Researcher: The target is an archaeal SCP2 domain-containing protein: MNAEKAIKTYRQIKDGKLFGEDLEAFLDSLKFLSDNSEYAEEELYGWEKTVQVNLKDARNFYLRTDNPFDEHPKLSINYGDKKSPDTIIISDVDTFTGIICGRAQGFTGSREFRVEGDGTQAGIFFMLLRLIGQEFTEQKRQGLR

The starting design is a 64-residue minibinder: VEELAEELRRLLRENAGLLSRRVIAYIEEQLEDALENDDPEKVAYAIRILIGMSKDKAERRRRR

A model of the two together, with the target as the first chain:
């Protein structure tokens, strides 16, 4: 994973073109950006929640912050199932990737999307997924001024 | 949708000290999009995120 591949994934998100086949590349990009972004450290600091994502047609995974109160907290993305997560997102992969990129909504009307546990954390989770990659877009926007 | 937009703006002013610039910008972008599309549900969603993130940031502060 490198900066060029991470920027490509961010463009897909901005264009609403993140699909199920892109999910694992997106997760790799997210980890890369989290490890290389001071913004990510700022948003991850103190975040102690574990978000489990159960996908009907792709591998399950879960996210949490490693060492959330350390100077350099890092996002941890793991395939499989975590015992006792704070929030469980249940979805098919197309709905899940659609919510990430704004093609779909995760709070209204979808029978393909459900949240167990802390529902507010699901909204914060999706916001964090978009924002961690936004650093490169912000740099480009500033350059266009 | 205008009444919800006013509520969101008020909550942003009250909680801006707890939030990063990027979170604030995200919420403002959601508001602008919701107003352009006359979508009050999107404003309500943005309010929920604002309140939840503000509570999380306040909790993290208390643990320092």
């Amino acid at each position: 994973m490198n900066a060029e591949k991470a920027i490509k994934t961010y463009r897909q998100i901005k264009d609403g073109k993140l699909f199920g086949e892109d999910l694992e590349a997106f997760l790799d990009s997210l980890k890369f950006l989290s490890d290389n972004s001071e913004y990510a450290e700022e948003e991850l600091y103190g975040w102690e929640k574990t978000v489990q994502v159960n996908l009907k047609d792709a591998r399950n995974f879960y996210l949490r912050t490693d060492n959330p109160f350390d100077e350099h907290p890092k996002l941890s993305i793991n395939y499989g199932d975590k015992k006792s997560p704070d929030t469980i997102i249940i979805s098919d992969v197309d709905t899940f990737t659609g919510i990430i990129c704004g093609r779909a909504q995760g709070f209204t009307g979808s029978r393909e999307f459900r949240v167990e546990g802390d529902g507010t954390q699901a909204g914060i989770f999706f916001m964090l997924l978009r924002l961690i990659g936004q650093e490169f877009t912000e740099q480009k926007r500033q350059g266009l001024r | 949708v205008e009444e919800l937009a006013e509520e969101l703006r008020r909550l942003l002013r009250e909680n801006a000290g707890l939030l990063s610039r990027r979170v604030i910008a995200y919420i403002e972008e959601q508001l602008e999009d919701a107003l352009e599309n006359d979508d009050p549900e999107k404003v309500a969603y943005a309010i929920r995120i604002l309140i939840g993130m503000s509570k999380d940031k306040a909790e993290r502060r208390r643990r320092r």

Where do they meet?

Modeller: Every structure and outcome here is a computed prediction, not a laboratory measurement. The binder's second and third helices cover a hydrophobic patch formed by target Phe107, Gly123, Ile124, Met127 and Leu131. Around it, binder Arg22, Lys57 and Arg63 pair with target Glu138, Glu43 and Glu48, respectively.

Researcher: What does R22V/Y45F do?

Modeller: Predicted affinity is lower, so the starting design remains the parent sequence. Binder Arg22, in helix 2, lies against target Tyr39, and binder Tyr45, in helix 3, against target Phe107. Valine cannot keep the arginine's salt bridge, and phenylalanine lacks the tyrosine hydroxyl. Either loss could matter, but the candidate has no reliable placement.

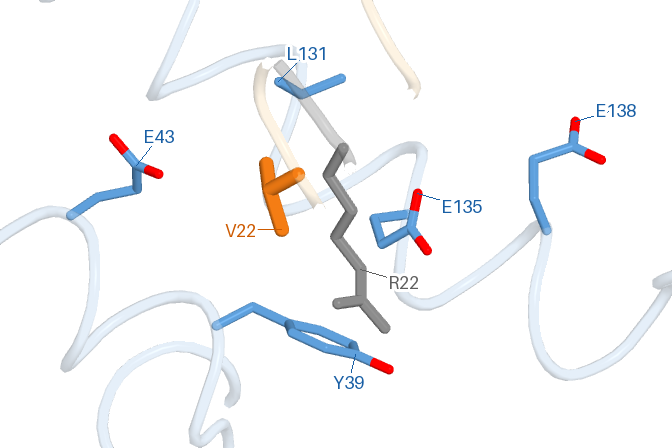
R22V, with the old side chain gray, the new one orange, and target residues including Tyr39 and Glu138 blue. Only one of the repeated predictions is pictured each time, with dashes for its possible hydrogen bonds; some don't hold up in repeat predictions, and the text doesn't count them.

Researcher: And R22Q/N37R?

Modeller: The modelled interaction gets stronger, and both mutations carry forward. Binder Gln22 stays against target Tyr39 and trades the Glu138 salt bridge for a hydrogen bond to target Glu135. Binder Arg37, like the asparagine it replaces, finds no consistent partner, so the contacts suggest a role for glutamine without isolating it.

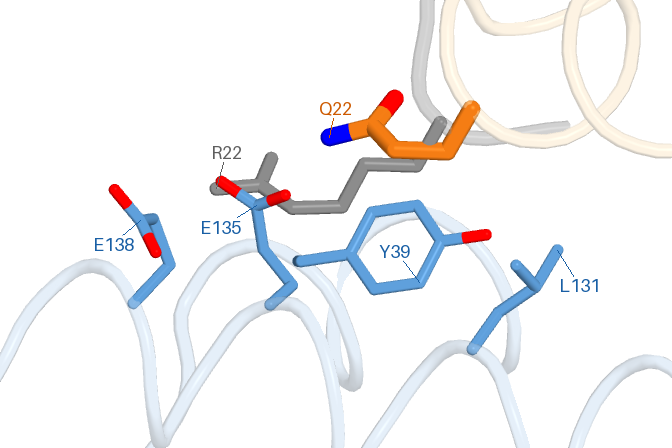
R22Q beside target Tyr39, Glu135 and Glu138.

Researcher: How about M53R/R60L?

Modeller: This pair is predicted to be beneficial and joins the parent sequence. In helix 3, Arg53 preserves methionine's packing against target Ile124 and Met127 while adding a salt bridge and backbone hydrogen bond to target Glu43. Binder Leu60 gives up arginine's backbone hydrogen bonds but rests against target Tyr45, Gly46 and Phe69, a plausible home for a nonpolar side chain.

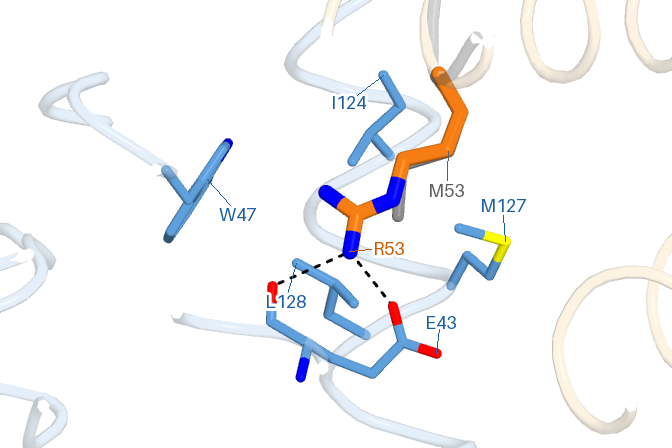
M53R among target Glu43, Ile124 and Met127.

Researcher: What happens with Y45V/R53N?

Modeller: Predicted affinity is much lower, and the candidate is dropped. No dependable binding arrangement emerges. Valine cannot reproduce binder Tyr45's ring contact with target Phe107 or its hydrogen bond to the target Gly123 backbone. Asparagine is probably too short to span target Glu43 and Met127 as arginine does.

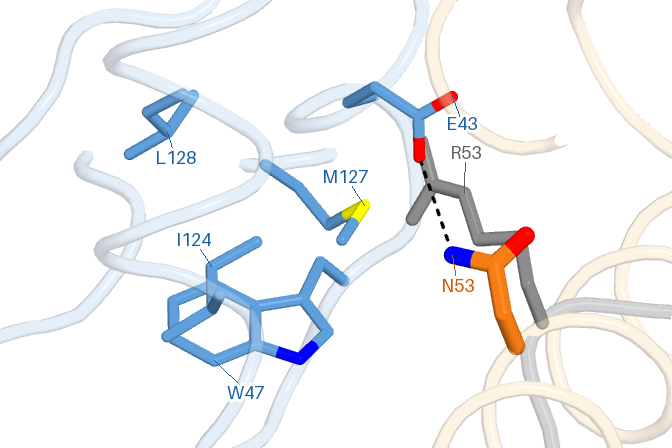
R53N near target Glu43, Ile124 and Met127.

Researcher: And E41V/K42N?

Modeller: It underperforms in silico and is set aside. Both original helix 3 residues lean on target Phe107. Binder Val41 instead meets target Thr108, while binder Asn42 only grazes target Gln105 and Thr108. Reduced cover of the aromatic ring may outweigh packing gained elsewhere.

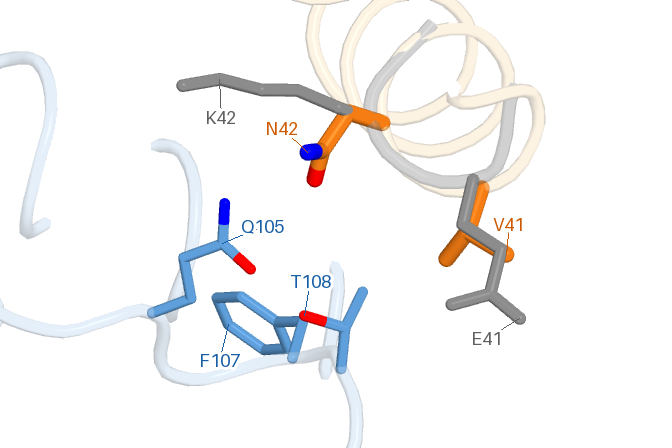
E41V/K42N with target Gln105, Phe107 and Thr108.

Researcher: What about V23A/R53M?

Modeller: These mutations are predicted to destabilize the complex substantially, so neither stays. Alanine at binder position 23 hardly reaches target Met127, which valine contacts well. Binder Met53 retains target Met127 but loses Glu43 and Ile124. Helix 2 also loses packing against target Tyr39, suggesting a wider loosening.

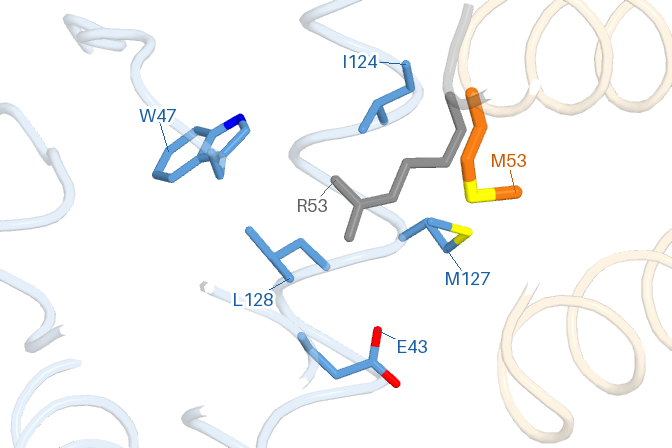
R53M alongside target Glu43, Ile124 and Met127.

Researcher: How does G52I/R63E fare?

Modeller: The modelled interaction gets weaker, leaving the parent sequence unchanged. Binder Ile52 presses on target Thr120, which glycine only brushes, but binder Arg48 loses its hydrogen bond to that threonine. Further along helix 3, Glu63 removes the salt bridge to target Glu48. Bulk, charge reversal or both could be responsible.

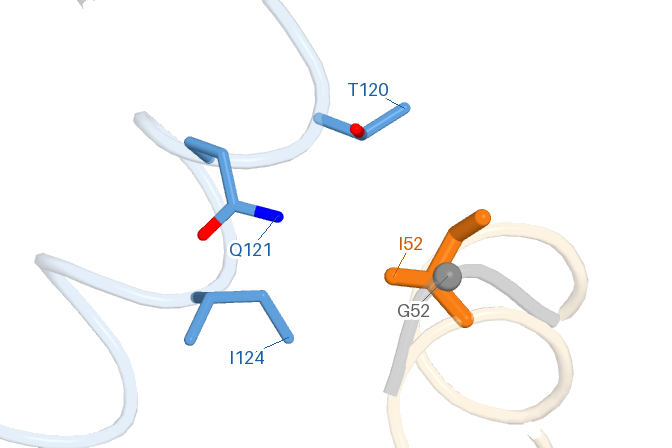
G52I facing target Thr120, Gln121 and Ile124.

Researcher: What comes of K42A/I49V/R53L/L60A?

Modeller: Predicted affinity is higher, making this the parent sequence. All four helix 3 side chains shrink. Ala42 leaves target Phe107, Val49 keeps target Gly123 but releases Met127, and Ala60 retains only target Tyr45. Binder Leu53 gives up target Glu43 while still covering Ile124 and Met127, a nonpolar surface that may suit leucine. Binder Arg37 and Asp39 also gain contacts with target Gln105 and Thr108, respectively. The binder may settle differently, but no single mutation can take the credit.

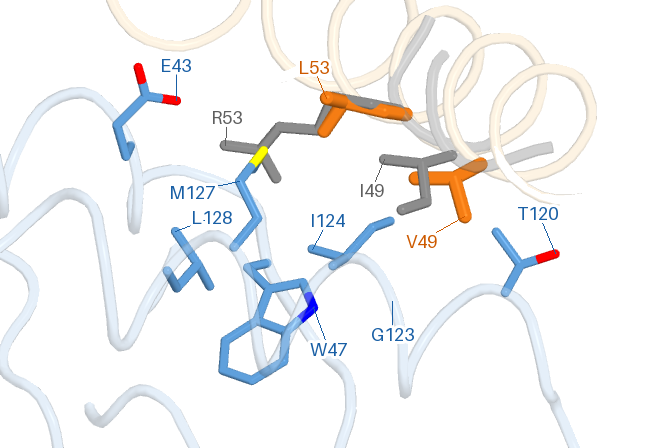
I49V/R53L with target Glu43, Gly123, Ile124 and Met127.

Researcher: And Q22D/D56N?

Modeller: This candidate is predicted to be strongly deleterious and is discarded. Binder Asp22 hydrogen-bonds to target Tyr39 but puts a negative charge near target Glu135, glutamine's former partner, making repulsion likely. In helix 3, Asn56 loses aspartate's hydrogen bond to target Gln121, and neighbouring Lys57 loses its salt bridge to target Glu43.

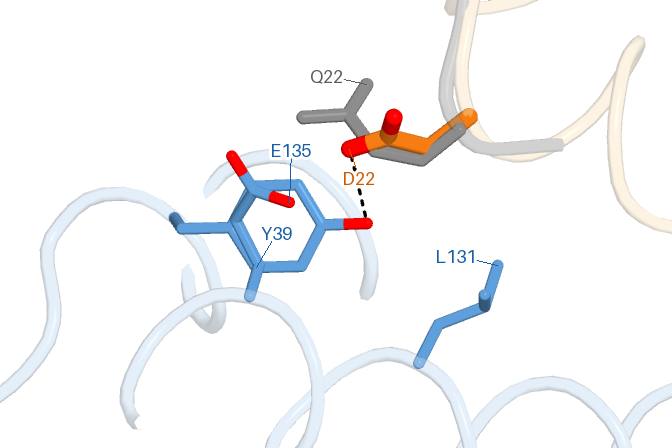
Q22D next to target Tyr39, Leu131 and Glu135.

Researcher: What does I27W/G52T do?

Modeller: It is predicted to stabilize the complex, and both mutations are kept. In helix 2, Trp27 reaches target Met127, whereas isoleucine has no lasting contact. Binder Thr52 both touches and hydrogen-bonds to target Thr120, which binder Val49 now meets too. Threonine's hydroxyl may suit this polar spot better than the earlier isoleucine, though tryptophan's contribution cannot be separated.

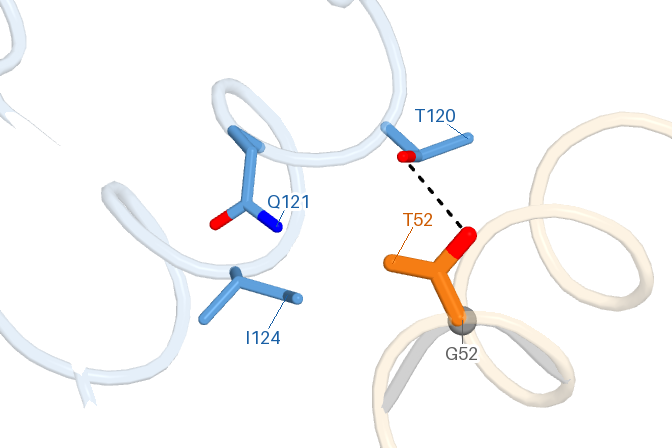
G52T opposite target Thr120, Gln121 and Ile124.

Researcher: How about Q22R/L53M?

Modeller: Predicted affinity is lower, so the parent sequence stands. Binder Arg22 replaces glutamine's hydrogen bond with salt bridges to target Glu135 and Glu138, while binder Met53, like leucine, covers target Ile124 and Met127. Those contacts do not explain the decline. Distant losses might: binder Arg37 leaves target Gln105, and binder Arg64 no longer pairs with target Glu42.

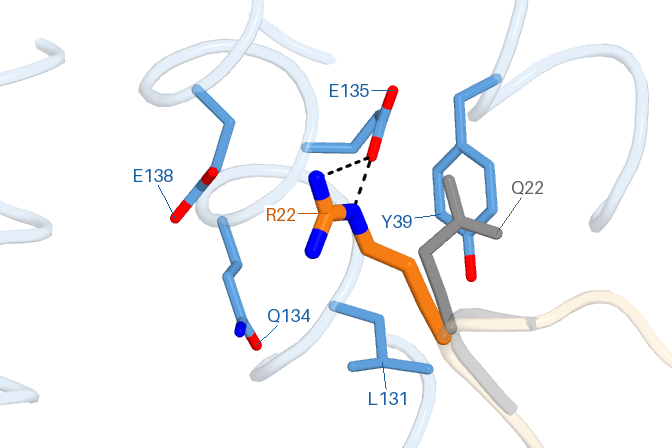
Q22R among target Tyr39, Glu135 and Glu138.

Researcher: And S20D/R37L/Y45I/R48Y?

Modeller: It underperforms badly in silico and is dropped, with its position on the target uncertain. The binder's loop residue Ser20 hydrogen-bonds to target Glu43, which would probably repel aspartate. Isoleucine removes binder Tyr45's ring and its hydrogen bonds to the target backbone at Gly119 and Gly123. Binder Arg37's contact with target Gln105 is also at risk, while Arg48 only skims target Thr120.

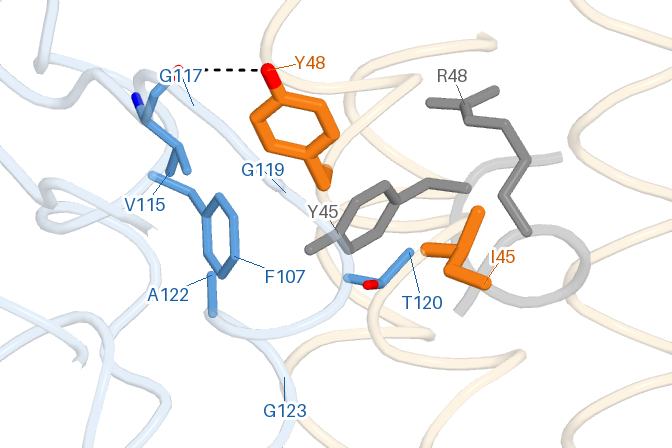
Y45I/R48Y near target Phe107, Gly119, Thr120 and Gly123.

Researcher: What about R37E/A46D/V49T/R63H?

Modeller: The modelled interaction gets far weaker, and nothing carries forward. Without a trustworthy complex, explanations are tentative. The replaced arginines contact target Gln105 and Phe69, and binder Thr49 adds polarity where valine fits against target Thr120 and Gly123. Binder Ala46 has no regular target partner, but aspartate could unsettle helix 3.

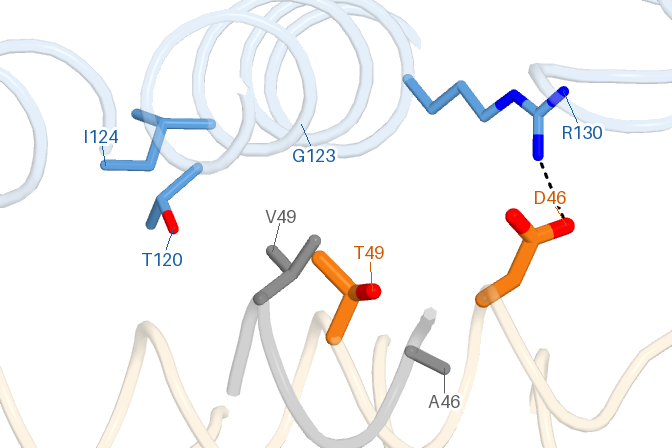
A46D/V49T with target Thr120, Gly123 and Arg130.

Researcher: How does W27M/R64I do?

Modeller: Predicted affinity is sharply lower, so neither mutation is retained. Binder Met27 loses tryptophan's contact with target Met127. At the binder's C-terminus, Ile64 still touches target Tyr45 but cannot form arginine's salt bridge with target Glu42. Binder Lys57's bridge to target Glu43 also disappears, so both packing and charge pairing may contribute.

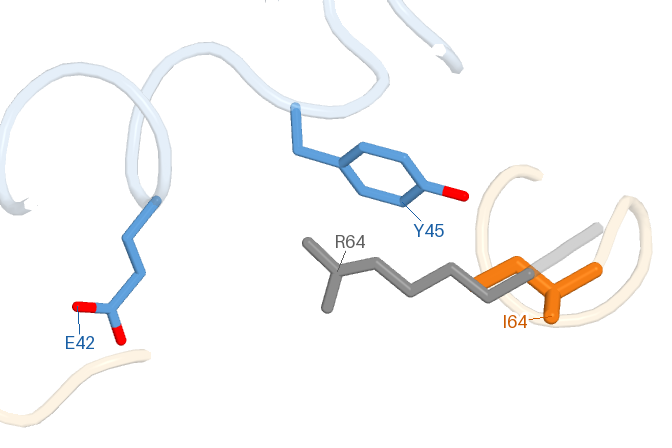
R64I beside target Glu42 and Tyr45.

Researcher: And D39T/R64V?

Modeller: The pair is predicted to be deleterious and is left out. In a binder loop, Thr39 exchanges a glancing contact with target Thr108 for a hydrogen bond to target Gln105. Binder Val64 keeps target Tyr45 but loses Glu42. Both candidates lacking the terminal arginine fall behind, suggesting that its charge is useful.

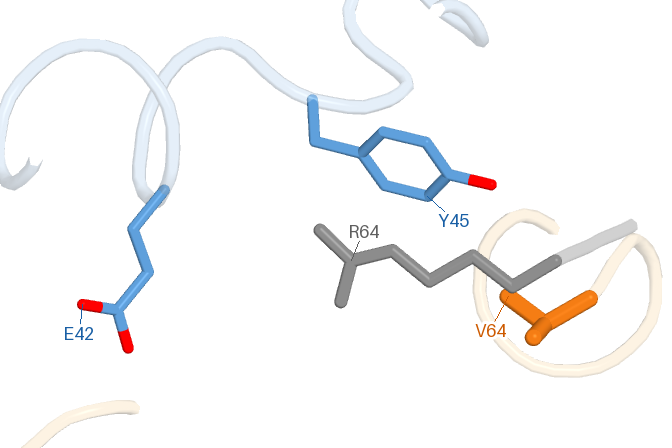
R64V alongside target Glu42 and Tyr45.

Researcher: What happens with Q22M/K57D?

Modeller: It is predicted to destabilize the complex greatly and is not adopted. No convincing placement appears. Methionine cannot donate binder Gln22's hydrogen bond to target Glu135. Replacing binder Lys57 with aspartate probably turns attraction to target Glu43 into repulsion.

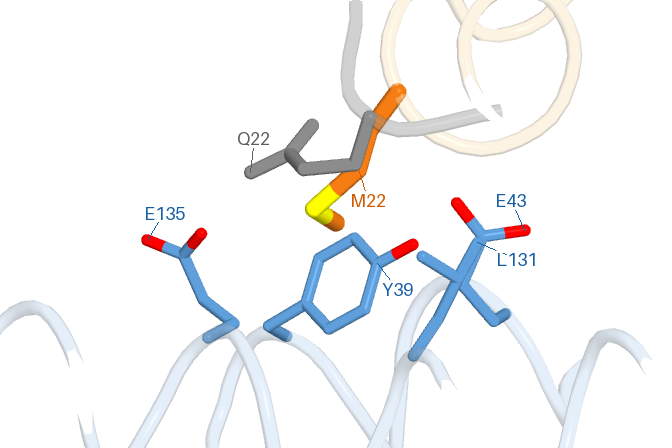
Q22M laid onto the parent sequence's pose, with target Tyr39, Leu131 and Glu135.

Researcher: How about S20K/Y45M?

Modeller: This candidate falls far behind in silico, and the parent sequence stays. Its binding geometry is unresolved. Lysine might seem compatible with target Glu43, but may not reproduce binder Ser20's short-reach hydrogen bond. Methionine offers neither tyrosine's ring for target Phe107 nor its hydroxyl for the target backbone.

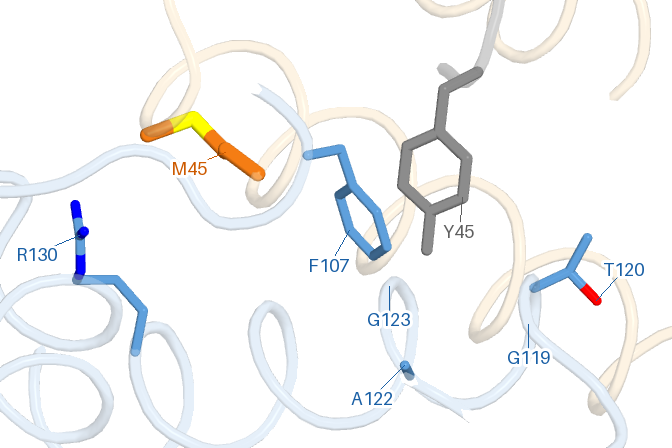
Y45M laid onto the parent sequence's pose, with target Phe107, Gly119 and Gly123.

Researcher: And V49Y/R63K?

Modeller: The modelled interaction gets much weaker, so both mutations are dropped. Binder Lys63 preserves arginine's contact with target Phe69. Binder Tyr49 adds target Phe107 to valine's contacts, but binder Tyr45 loses its hydrogen bonds to target Gly119 and Gly123. The new ring probably crowds the existing one, a helical turn away.

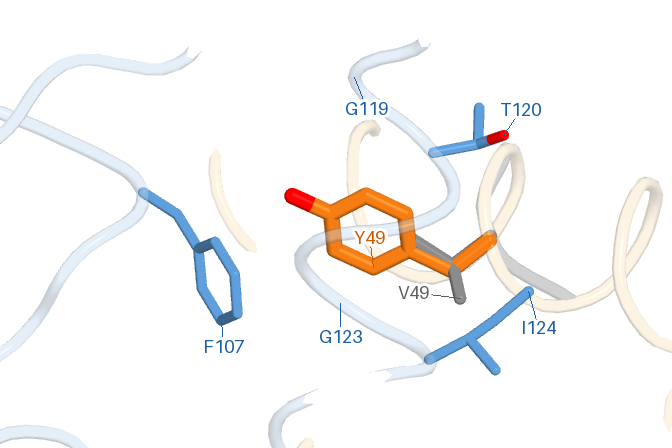
V49Y among target Phe107, Gly119, Thr120 and Gly123.

Researcher: Which design comes out best?

Modeller: The candidate that adds I27W/G52T, with a confidently modelled interface and much higher predicted affinity than the start. Altogether it carries R22Q/I27W/N37R/K42A/I49V/G52T/M53L/R60A: VEELAEELRRLLRENAGLLSRQVIAYWEEQLEDALERDDPEAVAYAIRVLITLSKDKAEARRRR

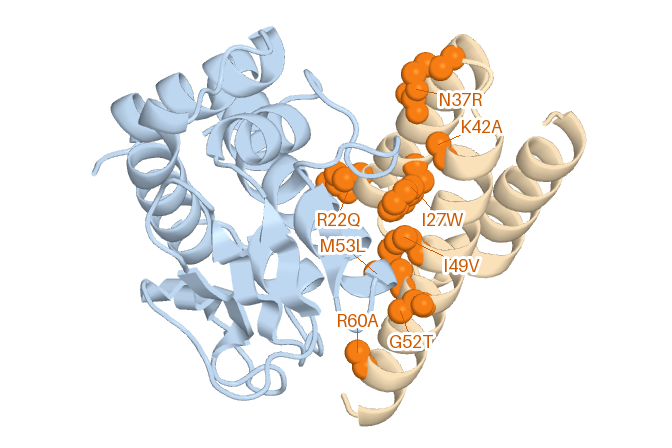
The whole final complex, with the target pale blue, the binder pale orange and side chains differing from the start as orange spheres.

Researcher: What does this target want from a binder?

Modeller: The mutations come in groups, so individual preferences are inferences. The predictions favor nonpolar cover of target Met127 by binder Val23, Tyr26, Trp27 and Leu53. They favor binder Tyr45 against target Phe107 and the nearby glycines, with a compact Val49 leaving it room, and binder Thr52 and Asp56 hydrogen-bonding to target Thr120 and Gln121.

At the target's acidic edge, they favor neutral hydrogen-bond donors at binder positions 20 and 22, and positive charges at 57 and 64. They disfavor acidic residues at binder positions 20, 22 and 57, a bulky ring at 49, and replacing the tyrosine at 45.